# Reading an antibody interface with a Dialister DUF739 family protein

Target, a DUF739 family protein from Dialister (possibly one domain of it): MRGKERPKFKYDYLRGFIRENFETLANYASFLGISPSTLNDRLNGNTSFTQDDIYKTANFALDRKLTAAEVDLLFFNF

Starting binder, an antibody Fv: VH: EVQLQQSGAELVRPGASVKLSCTASGFPILYKEIHWVKQRPEQGLEWIGRIETNDGDTRYAPKFQDKATITADTSSNTAYLQLSSLTSEDTAVYYCTRVKIYGAYYLAYWGQGTTLTVSS VL: DIQMTQTTSSLSASLGDRVTISCRASQDISNKLNWYQQKPDGTVKLLIYYASKLQSGVPSRFSGSGSGTDYSLTISNLEQEDIATYFCQQSDDDVWTFGGGTKVEIK

Structure prediction before any mutation:
Amino acid sequence: MRGKERPKFKYDYLRGFIRENFETLANYASFLGISPSTLNDRLNGNTSFTQDDIYKTANFALDRKLTAAEVDLLFFNF
Amino acid sequence: EVQLQQSGAELVRPGASVKLSCTASGFPILYKEIHWVKQRPEQGLEWIGRIETNDGDTRYAPKFQDKATITADTSSNTAYLQLSSLTSEDTAVYYCTRVKIYGAYYLAYWGQGTTLTVSS
Amino acid sequence: DIQMTQTTSSLSASLGDRVTISCRASQDISNKLNWYQQKPDGTVKLLIYYASKLQSGVPSRFSGSGSGTDYSLTISNLEQEDIATYFCQQSDDDVWTFGGGTKVEIK
């Protein structure tokens, strides 16, 4: 397939998760080790979240590991 | 349940060093900010410093820059405060604490404190 | 370093009283002001963060107010379990500092 179409994921639940657990987008960006502008690009669908981003969130954002259903809702929601 | 369990009371001689421990339960210490706070008898709280456990980055209050060393061992889920060249001024209760969320500016979780006595 | 001043080191009040504890910063700290309670047994708990936000599980009789350099903690209806020392703390600077504390006793 010439040129790749990326799935258009919706990040409404992730945005709510960030507000609840990180208070600001800047804090979540810092947690991921990326700039706020890079995070905005990912949240707006201009670039994809990496496996590393998802791994950090799933294992270390809360005081527990996220379930597979929670990861699906946050990062793979249509 | 999030808990910070601190090591037991210490009695040490002047000039010695001591390493106090703070073991986390109910959460992995990795990607957390752990802070340490000092309280001398009948006195207020003093912030010593903090560690970011993802890369070991530390920050200290100037008063403690040459006194304290904060470390963490993510494999044992434990943070440490090492105090060197002990004097009677180091006699205090030492608390480990954690911010609630990464990047937050408030200390939401506190250990029970460790009493250090420096006596000749 | 930002100096935090609690001019009242000790106060006595009756059960049911409204108690206000003041805290002043040596410079504007942009509401990065927190309040902690230390019980007589040494147990420390966060009460208020960012000047006015109530920490989860803290009774609603506790409230925080203020801005700039001047901040207050209010207990609207003093209860026996509120016997403690209260500390303000700023986190606007890289070096965090506490006020000297205000001990609340029942008369």

The site combines helical residues (Asn21, Phe22, Asn27, Ser30, Phe31, Lys56, Asn59 and Phe60) with loop residues (Glu23 and Ala61 through Arg64). Target residues carry no prefix, while H: and L: mark the binder's heavy and light chains. Numbering is sequential along each chain and follows no antibody scheme.

At the start, CDR-H1 lies against Phe31, Lys56, Phe60 and Asp63. CDR-H3 covers Asn21 through Glu23, Ser30 and Phe31, and forms a salt bridge with Asp63, while L:Tyr50 hydrogen-bonds to Glu23. All structures and binding effects here are computed, not measured.

## 1. H:K32R and H:I101N

For binding to the target, H:K32R with H:I101N is predicted to be beneficial. In CDR-H1, H:Lys32 hydrogen-bonds to the Phe60 backbone. Arginine keeps that bond, and its broader guanidinium group also reaches the Leu62 backbone and forms a salt bridge with Asp63. In CDR-H3, H:Ile101 rests against Asn21, Phe22 and Glu23, whereas asparagine retains only Asn21.

The contacts suggest a useful trade of packing for polar bonds, though the substitutions cannot be judged separately. Both enter the running best.

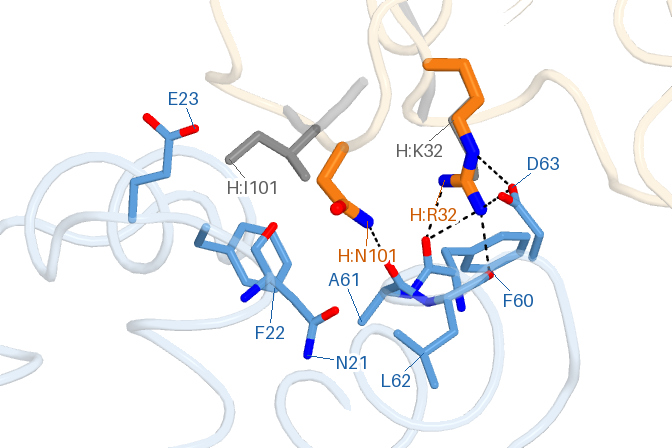
H:K32R and H:I101N near Asn21 to Glu23 and Phe60 to Asp63, with old side chains gray, new ones orange and target residues blue. The close-ups each come from a single predicted structure, whose polar contacts are dashed; some don't hold up in repeat predictions, and the text doesn't count them.

## 2. H:L30F

With H:L30F in place, the binder is predicted to underperform the running best. Either side chain lies against Phe60, but the surroundings shift. H:Tyr102 loses Phe22 and Ser30, and H:Asn101 moves from Asn21 to Phe22. New hydrogen bonds join H:Tyr31 to the Phe31 backbone and L:Tyr49 to Glu23, apparently without compensating. The bulkier ring may change how the loops sit, and leucine stays.

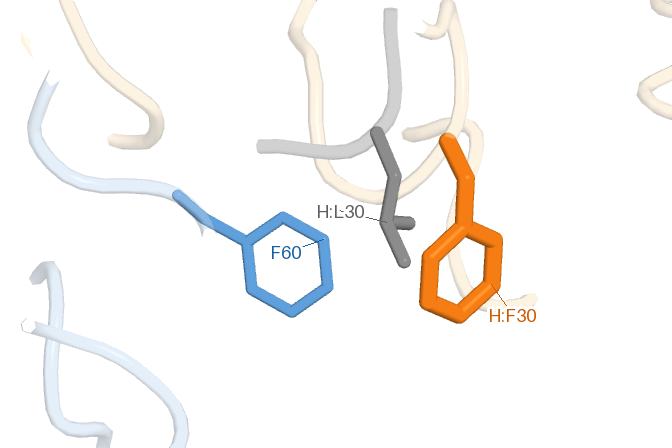
H:L30F beside target Phe60.

## 3. H:R32L and H:A104N

From what the model says, H:R32L with H:A104N likely diminishes binding sharply. Leucine cannot supply the backbone hydrogen bonds or the Asp63 salt bridge of H:Arg32, while H:Ala104 has only a glancing contact with Glu23 to lose. That makes the arginine the natural suspect, but the substitutions come together and the variant has no reliable modelled pose. Neither is kept.

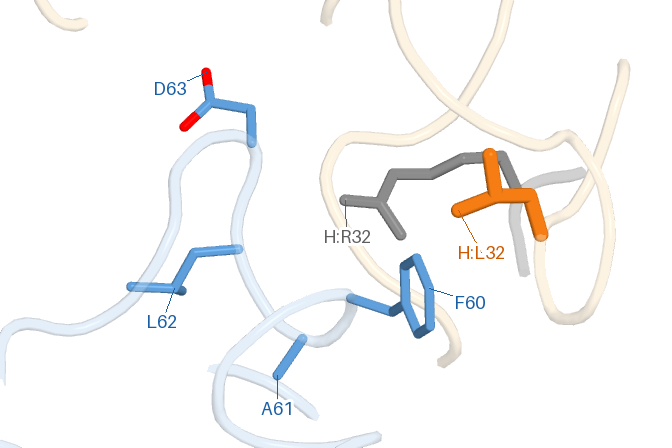
H:R32L beside target Phe60, Ala61, Leu62 and Asp63.

## 4. H:R32T

On its own, H:R32T is predicted to be highly detrimental to binding. The model cannot place this variant with confidence, so the reasoning rests on the old contacts. Threonine can hydrogen-bond, but it is uncharged and probably too short to span the Phe60 and Leu62 backbones and Asp63. Arginine stays, now with evidence of its own.

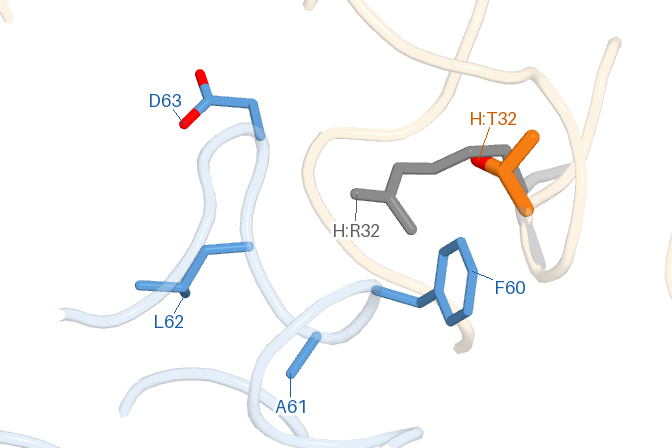
H:R32T next to the target segment from Phe60 to Asp63.

## 5. H:F27N

Carrying H:F27N, the binder appears in the model to fall short of the running best. H:Phe27 in CDR-H1 lies against Asp63, and where asparagine would sit is uncertain because no dependable complex emerges. A small amide may fill this space poorly or give the loop less support than a ring does. The substitution is dropped.

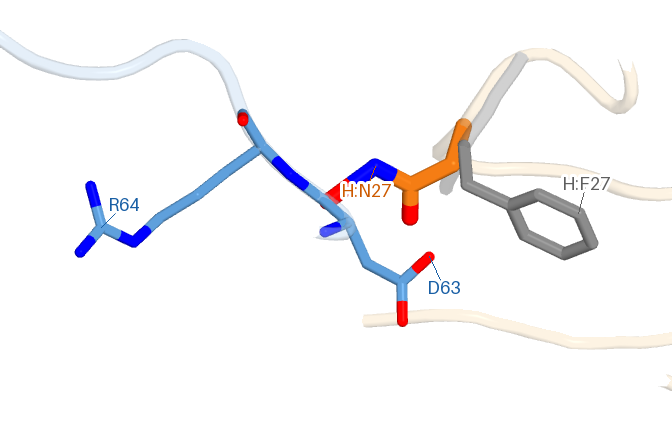
H:F27N with target Asp63 and Arg64.

## 6. H:R98T

The model indicates that H:R98T likely weakens binding a great deal. H:Arg98, at the base of CDR-H3, forms a salt bridge with Asp63, and threonine has neither the charge nor the length to replace it. Losing that pairing is a plausible cause, although the variant's pose is too uncertain to confirm it. H:Arg98 is retained.

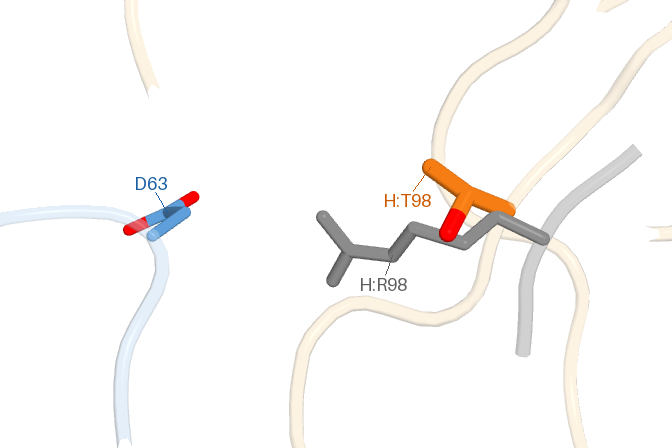
H:R98T with target Asp63.

## 7. H:Y31D

For target binding, H:Y31D is computed to be strongly detrimental. H:Tyr31 in CDR-H1 nestles against Phe31, Lys56 and Phe60, whose rings and hydrocarbon chain suit an aromatic partner. Aspartate might seem a match for Lys56, but it removes the ring and would put a charge beside the phenylalanines. With no trustworthy pose for the variant, this remains an inference. Tyrosine stays.

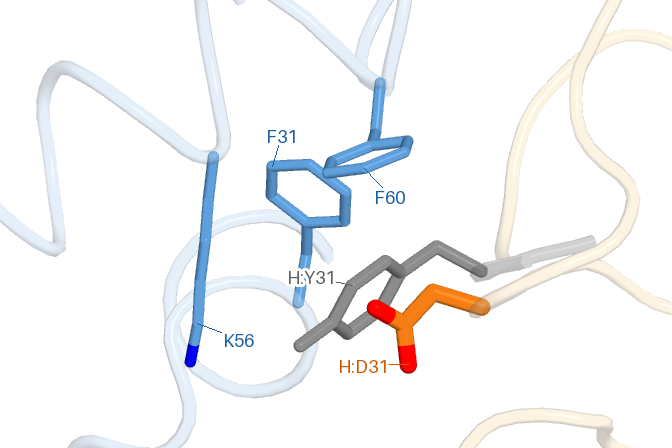
H:Y31D laid onto the earlier design's pose, with target Phe31, Lys56 and Phe60.

## 8. H:F27H and H:V99N

With H:F27H and H:V99N in place, the binder is predicted to outbind the running best by a wide margin. Histidine preserves the phenylalanine's contact with Asp63, adds packing against Leu62, and hydrogen-bonds to the backbones of Asn59 and Leu62. A ring with polar nitrogens seems well suited to this accessible stretch of backbone.

Nearby, Asp63 gains a salt bridge from H:Lys100 and a hydrogen bond from H:Tyr109. Neither H:Val99 nor H:Asn99 touches the target consistently, though an effect on the shape of CDR-H3 is possible. Both substitutions are carried forward.

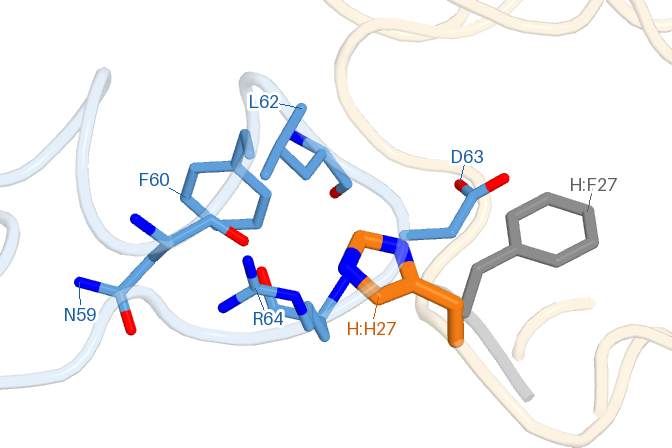
H:F27H among target Asn59, Phe60, Leu62, Asp63 and Arg64.

## 9. H:G26Q and H:Y102L

According to the model, H:G26Q with H:Y102L likely reduces binding severely. H:Tyr102 in CDR-H3 sits against Phe22, Ser30 and Phe31 and hydrogen-bonds to Ser30, a bond that a leucine side chain cannot make. H:Gly26 only grazes Asp63, but glycine allows backbone shapes that glutamine may resist. The variant cannot be placed reliably and either change could be responsible, so both are discarded.

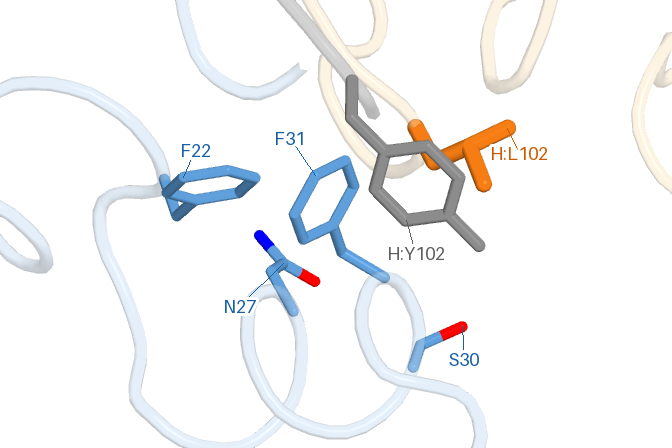
H:Y102L with target Phe22, Asn27, Ser30 and Phe31.

## 10. H:Y102T

The predicted effect of H:Y102T on binding is very detrimental. Threonine still touches Phe22 and Phe31 but loses both the packing and the hydrogen bond at Ser30. Elsewhere, H:Asn101 picks up Phe22 and the H:Lys100 salt bridge to Asp63 disappears. A hydroxyl alone seems insufficient without a large side chain to span the patch. Tyrosine is kept.

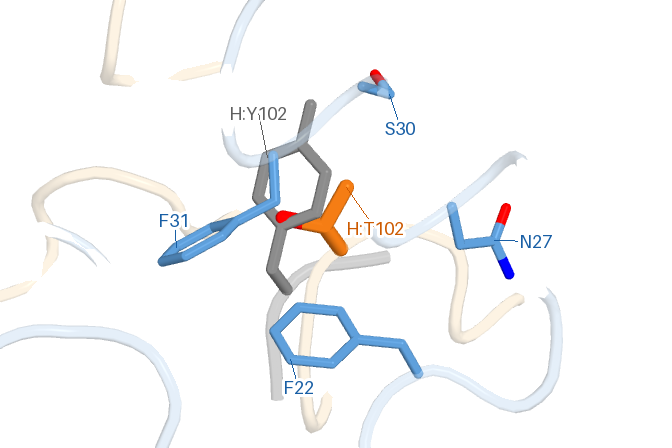
H:Y102T facing target Phe22, Asn27, Ser30 and Phe31.

## 11. H:L30G and H:Y102W

With H:L30G and H:Y102W, the binder is expected to bind less well than the running best. Tryptophan reproduces the tyrosine's contacts with Phe22, Ser30 and Phe31, hydrogen bond included, while glycine gives up most of the leucine's contact with Phe60. H:Asn101 switches its backbone hydrogen bond from Ala61 to Asn21, and H:Lys100 loses its bridge to Asp63.

Reduced packing at Phe60 could explain the decline, but so could adjustment around the larger ring. Neither substitution is adopted.

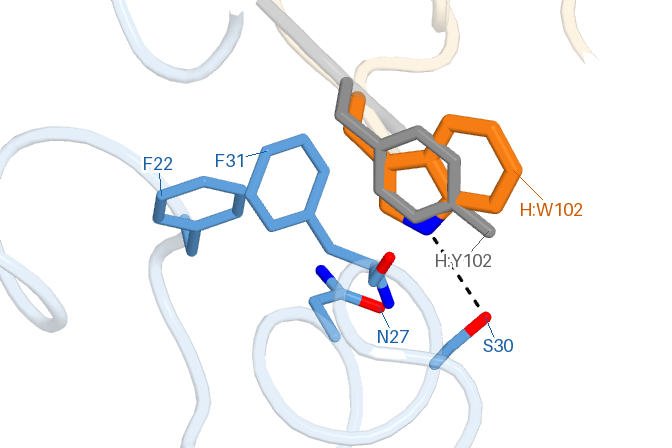
H:Y102W beside target Phe22, Asn27, Ser30 and Phe31.

## 12. H:R98K and H:N101D

The calculation suggests that H:R98K with H:N101D greatly diminishes binding. In the running best, H:Arg98 pairs with Asp63 and H:Asn101 hydrogen-bonds to the Ala61 backbone. Lysine shortens the reach of the positive charge, while aspartate removes a side-chain hydrogen-bond donor and brings negative charge toward an already acidic site. No credible pose is available to separate these possibilities, and both changes are dropped.

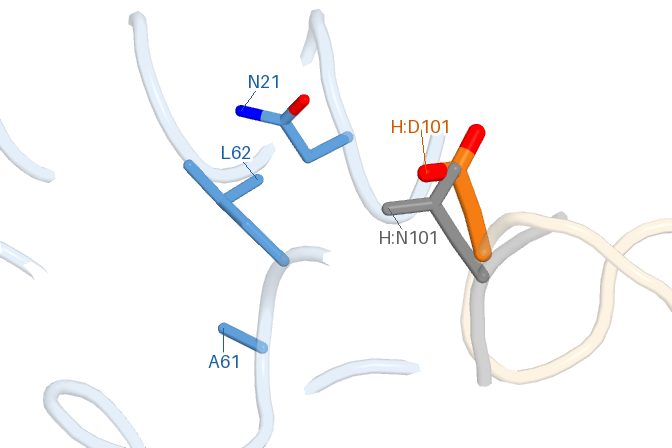
H:N101D near target Asn21, Ala61 and Leu62.

## 13. H:Y31R and H:K100T

For binding, H:Y31R with H:K100T is modelled as heavily detrimental. The first removes the aromatic ring that meets Phe31, Lys56 and Phe60, and could set a positive charge against Lys56. The second removes a salt-bridge partner of Asp63. Either might be costly, but the new contacts cannot be established. The running best is unchanged.

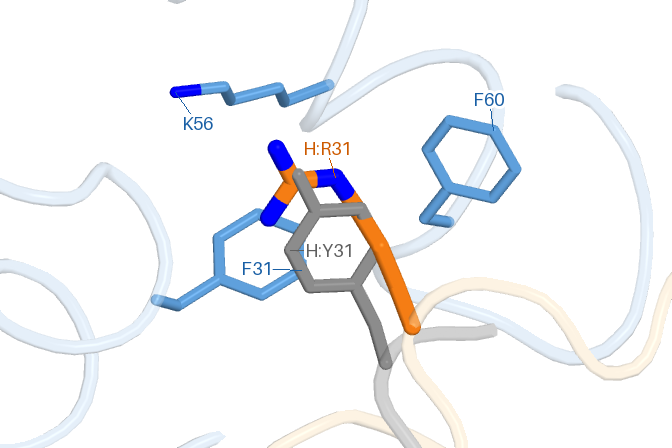
H:Y31R with target Phe31, Lys56 and Phe60.

## 14. H:H27F

With the reversion H:H27F, the binder is predicted to trail the running best. Phenylalanine keeps Asp63 but gives up the Leu62 packing and the hydrogen bonds to the Asn59 and Leu62 backbones. The links from H:Lys100 to Asp63 and from H:Asn101 to Ala61 also go.

Because H:Asn99 remains, this variant isolates a contribution from histidine, which stays. It does not show whether H:V99N also helps.

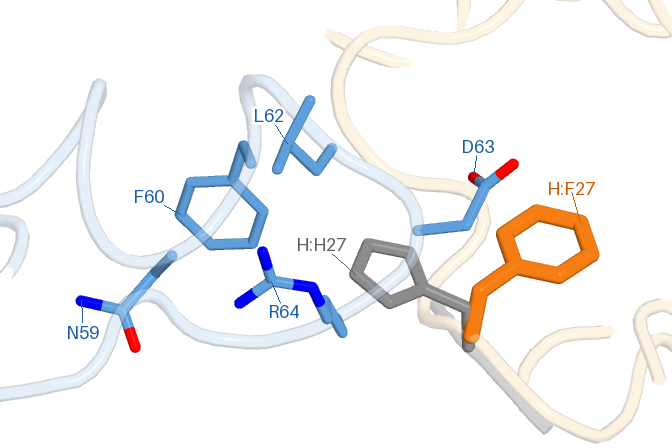
H:H27F among target Asn59, Phe60, Leu62, Asp63 and Arg64.

## 15. H:R98K

From the model's account, H:R98K alone likely weakens binding drastically. Lysine keeps the charge yet makes no lasting target contact, and the H:Lys100 bridge to Asp63 is lost along with that of H:Arg98. H:Arg32 gains a hydrogen bond to the Ala61 backbone. Taken with the threonine result, this suggests that the position needs arginine's reach and guanidinium geometry as well as its charge. Arginine stays.

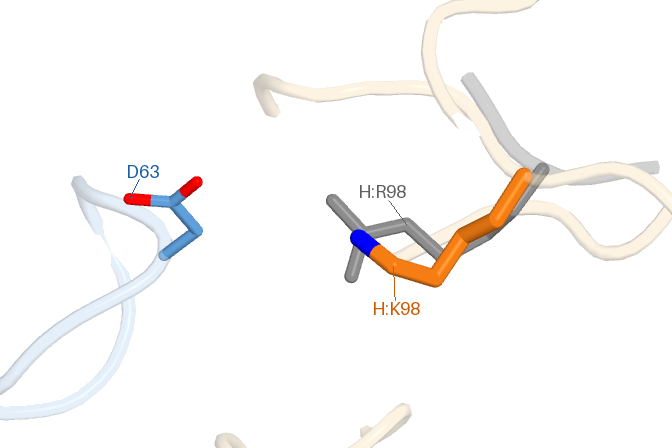
H:R98K with target Asp63.

## 16. H:Y105K

For binding to the target, H:Y105K is predicted to be highly beneficial. This CDR-H3 position only brushes Glu23, as either tyrosine or lysine, so the contacts do not explain the gain. Longer-range attraction to Glu23 or a change in the loop's preferred shape is possible, but neither is demonstrated. The substitution joins the running best.

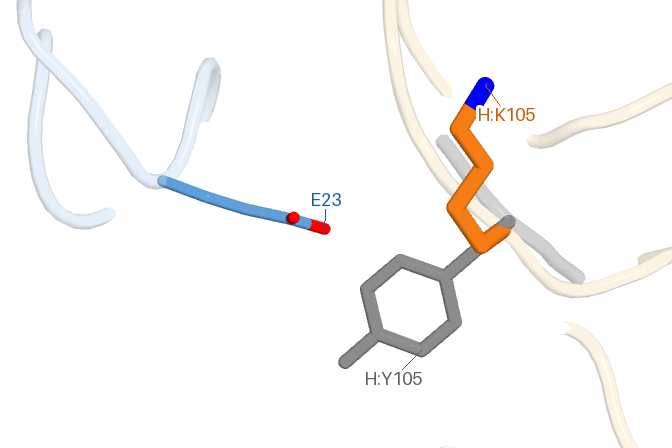
H:Y105K near target Glu23.

## 17. H:N101R and L:Y50K

With H:N101R and L:Y50K in place, the modelled binder underperforms the running best. H:Asn101 touches Asn21 and bonds to the Ala61 backbone, whereas arginine hydrogen-bonds to Asn21, lies against Leu62 and pairs with Asp63. In CDR-L2, lysine stays against Glu23 and replaces the hydrogen bond of L:Tyr50 with a salt bridge.

H:Arg32 gains a bond to the Ala61 backbone, but H:Lys100 loses Asp63. The new arginine may simply displace an existing partner, and charged groups also pay to shed their water. Neither substitution is isolated, and neither is kept.

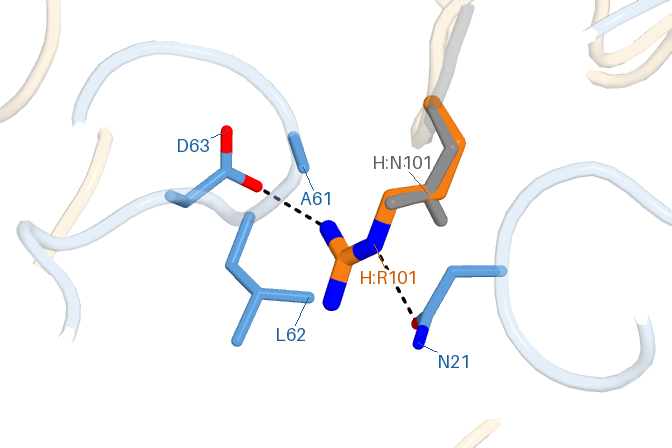
H:N101R with target Asn21, Ala61, Leu62 and Asp63.

## The resulting design and what the target wants

The overall best is variant 16: VH: EVQLQQSGAELVRPGASVKLSCTASGHPILYREIHWVKQRPEQGLEWIGRIETNDGDTRYAPKFQDKATITADTSSNTAYLQLSSLTSEDTAVYYCTRNKNYGAKYLAYWGQGTTLTVSS VL: DIQMTQTTSSLSASLGDRVTISCRASQDISNKLNWYQQKPDGTVKLLIYYASKLQSGVPSRFSGSGSGTDYSLTISNLEQEDIATYFCQQSDDDVWTFGGGTKVEIK

It carries H:F27H, H:K32R, H:V99N, H:I101N and H:Y105K. It is predicted to bind far better than the starting Fv, and its interface is modelled with confidence.

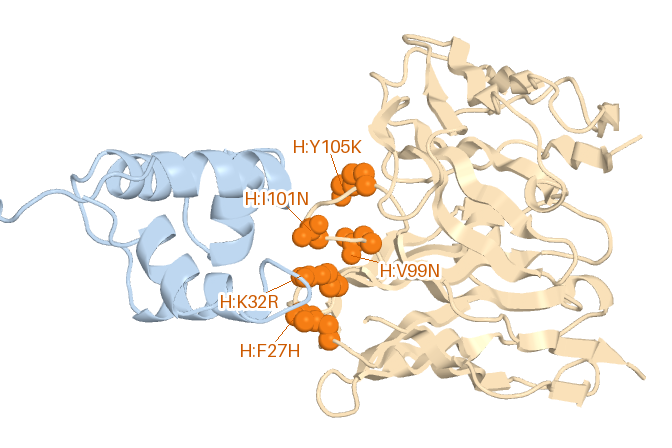
The whole final complex, with the target pale blue, the binder pale orange and side chains that differ from the start as orange spheres.

The predictions favor a well-fitted polar network around Asp63 and the backbone leading up to it. H:Arg32 and H:Arg98 are central, with H:Lys100 and H:Tyr109 also engaging the aspartate. H:His27 offers a ring that both packs and hydrogen-bonds to backbone.

Against the target's phenylalanines, they favor the aromatic side chains of H:Tyr31 and H:Tyr102, the latter also bonding to Ser30, and the medium-sized hydrophobe H:Leu30 at Phe60. Near Glu23, H:Lys105 is preferred to tyrosine for reasons the contacts leave open. H:Asn99 and H:Asn101 belong to the best design, but their individual worth is untested.

The predictions argue against shortening either key arginine, even to lysine in the case of H:Arg98, swapping interface rings for small polar residues, or enlarging H:Leu30 to phenylalanine. They also caution against counting on new salt bridges when an existing one is lost in the exchange.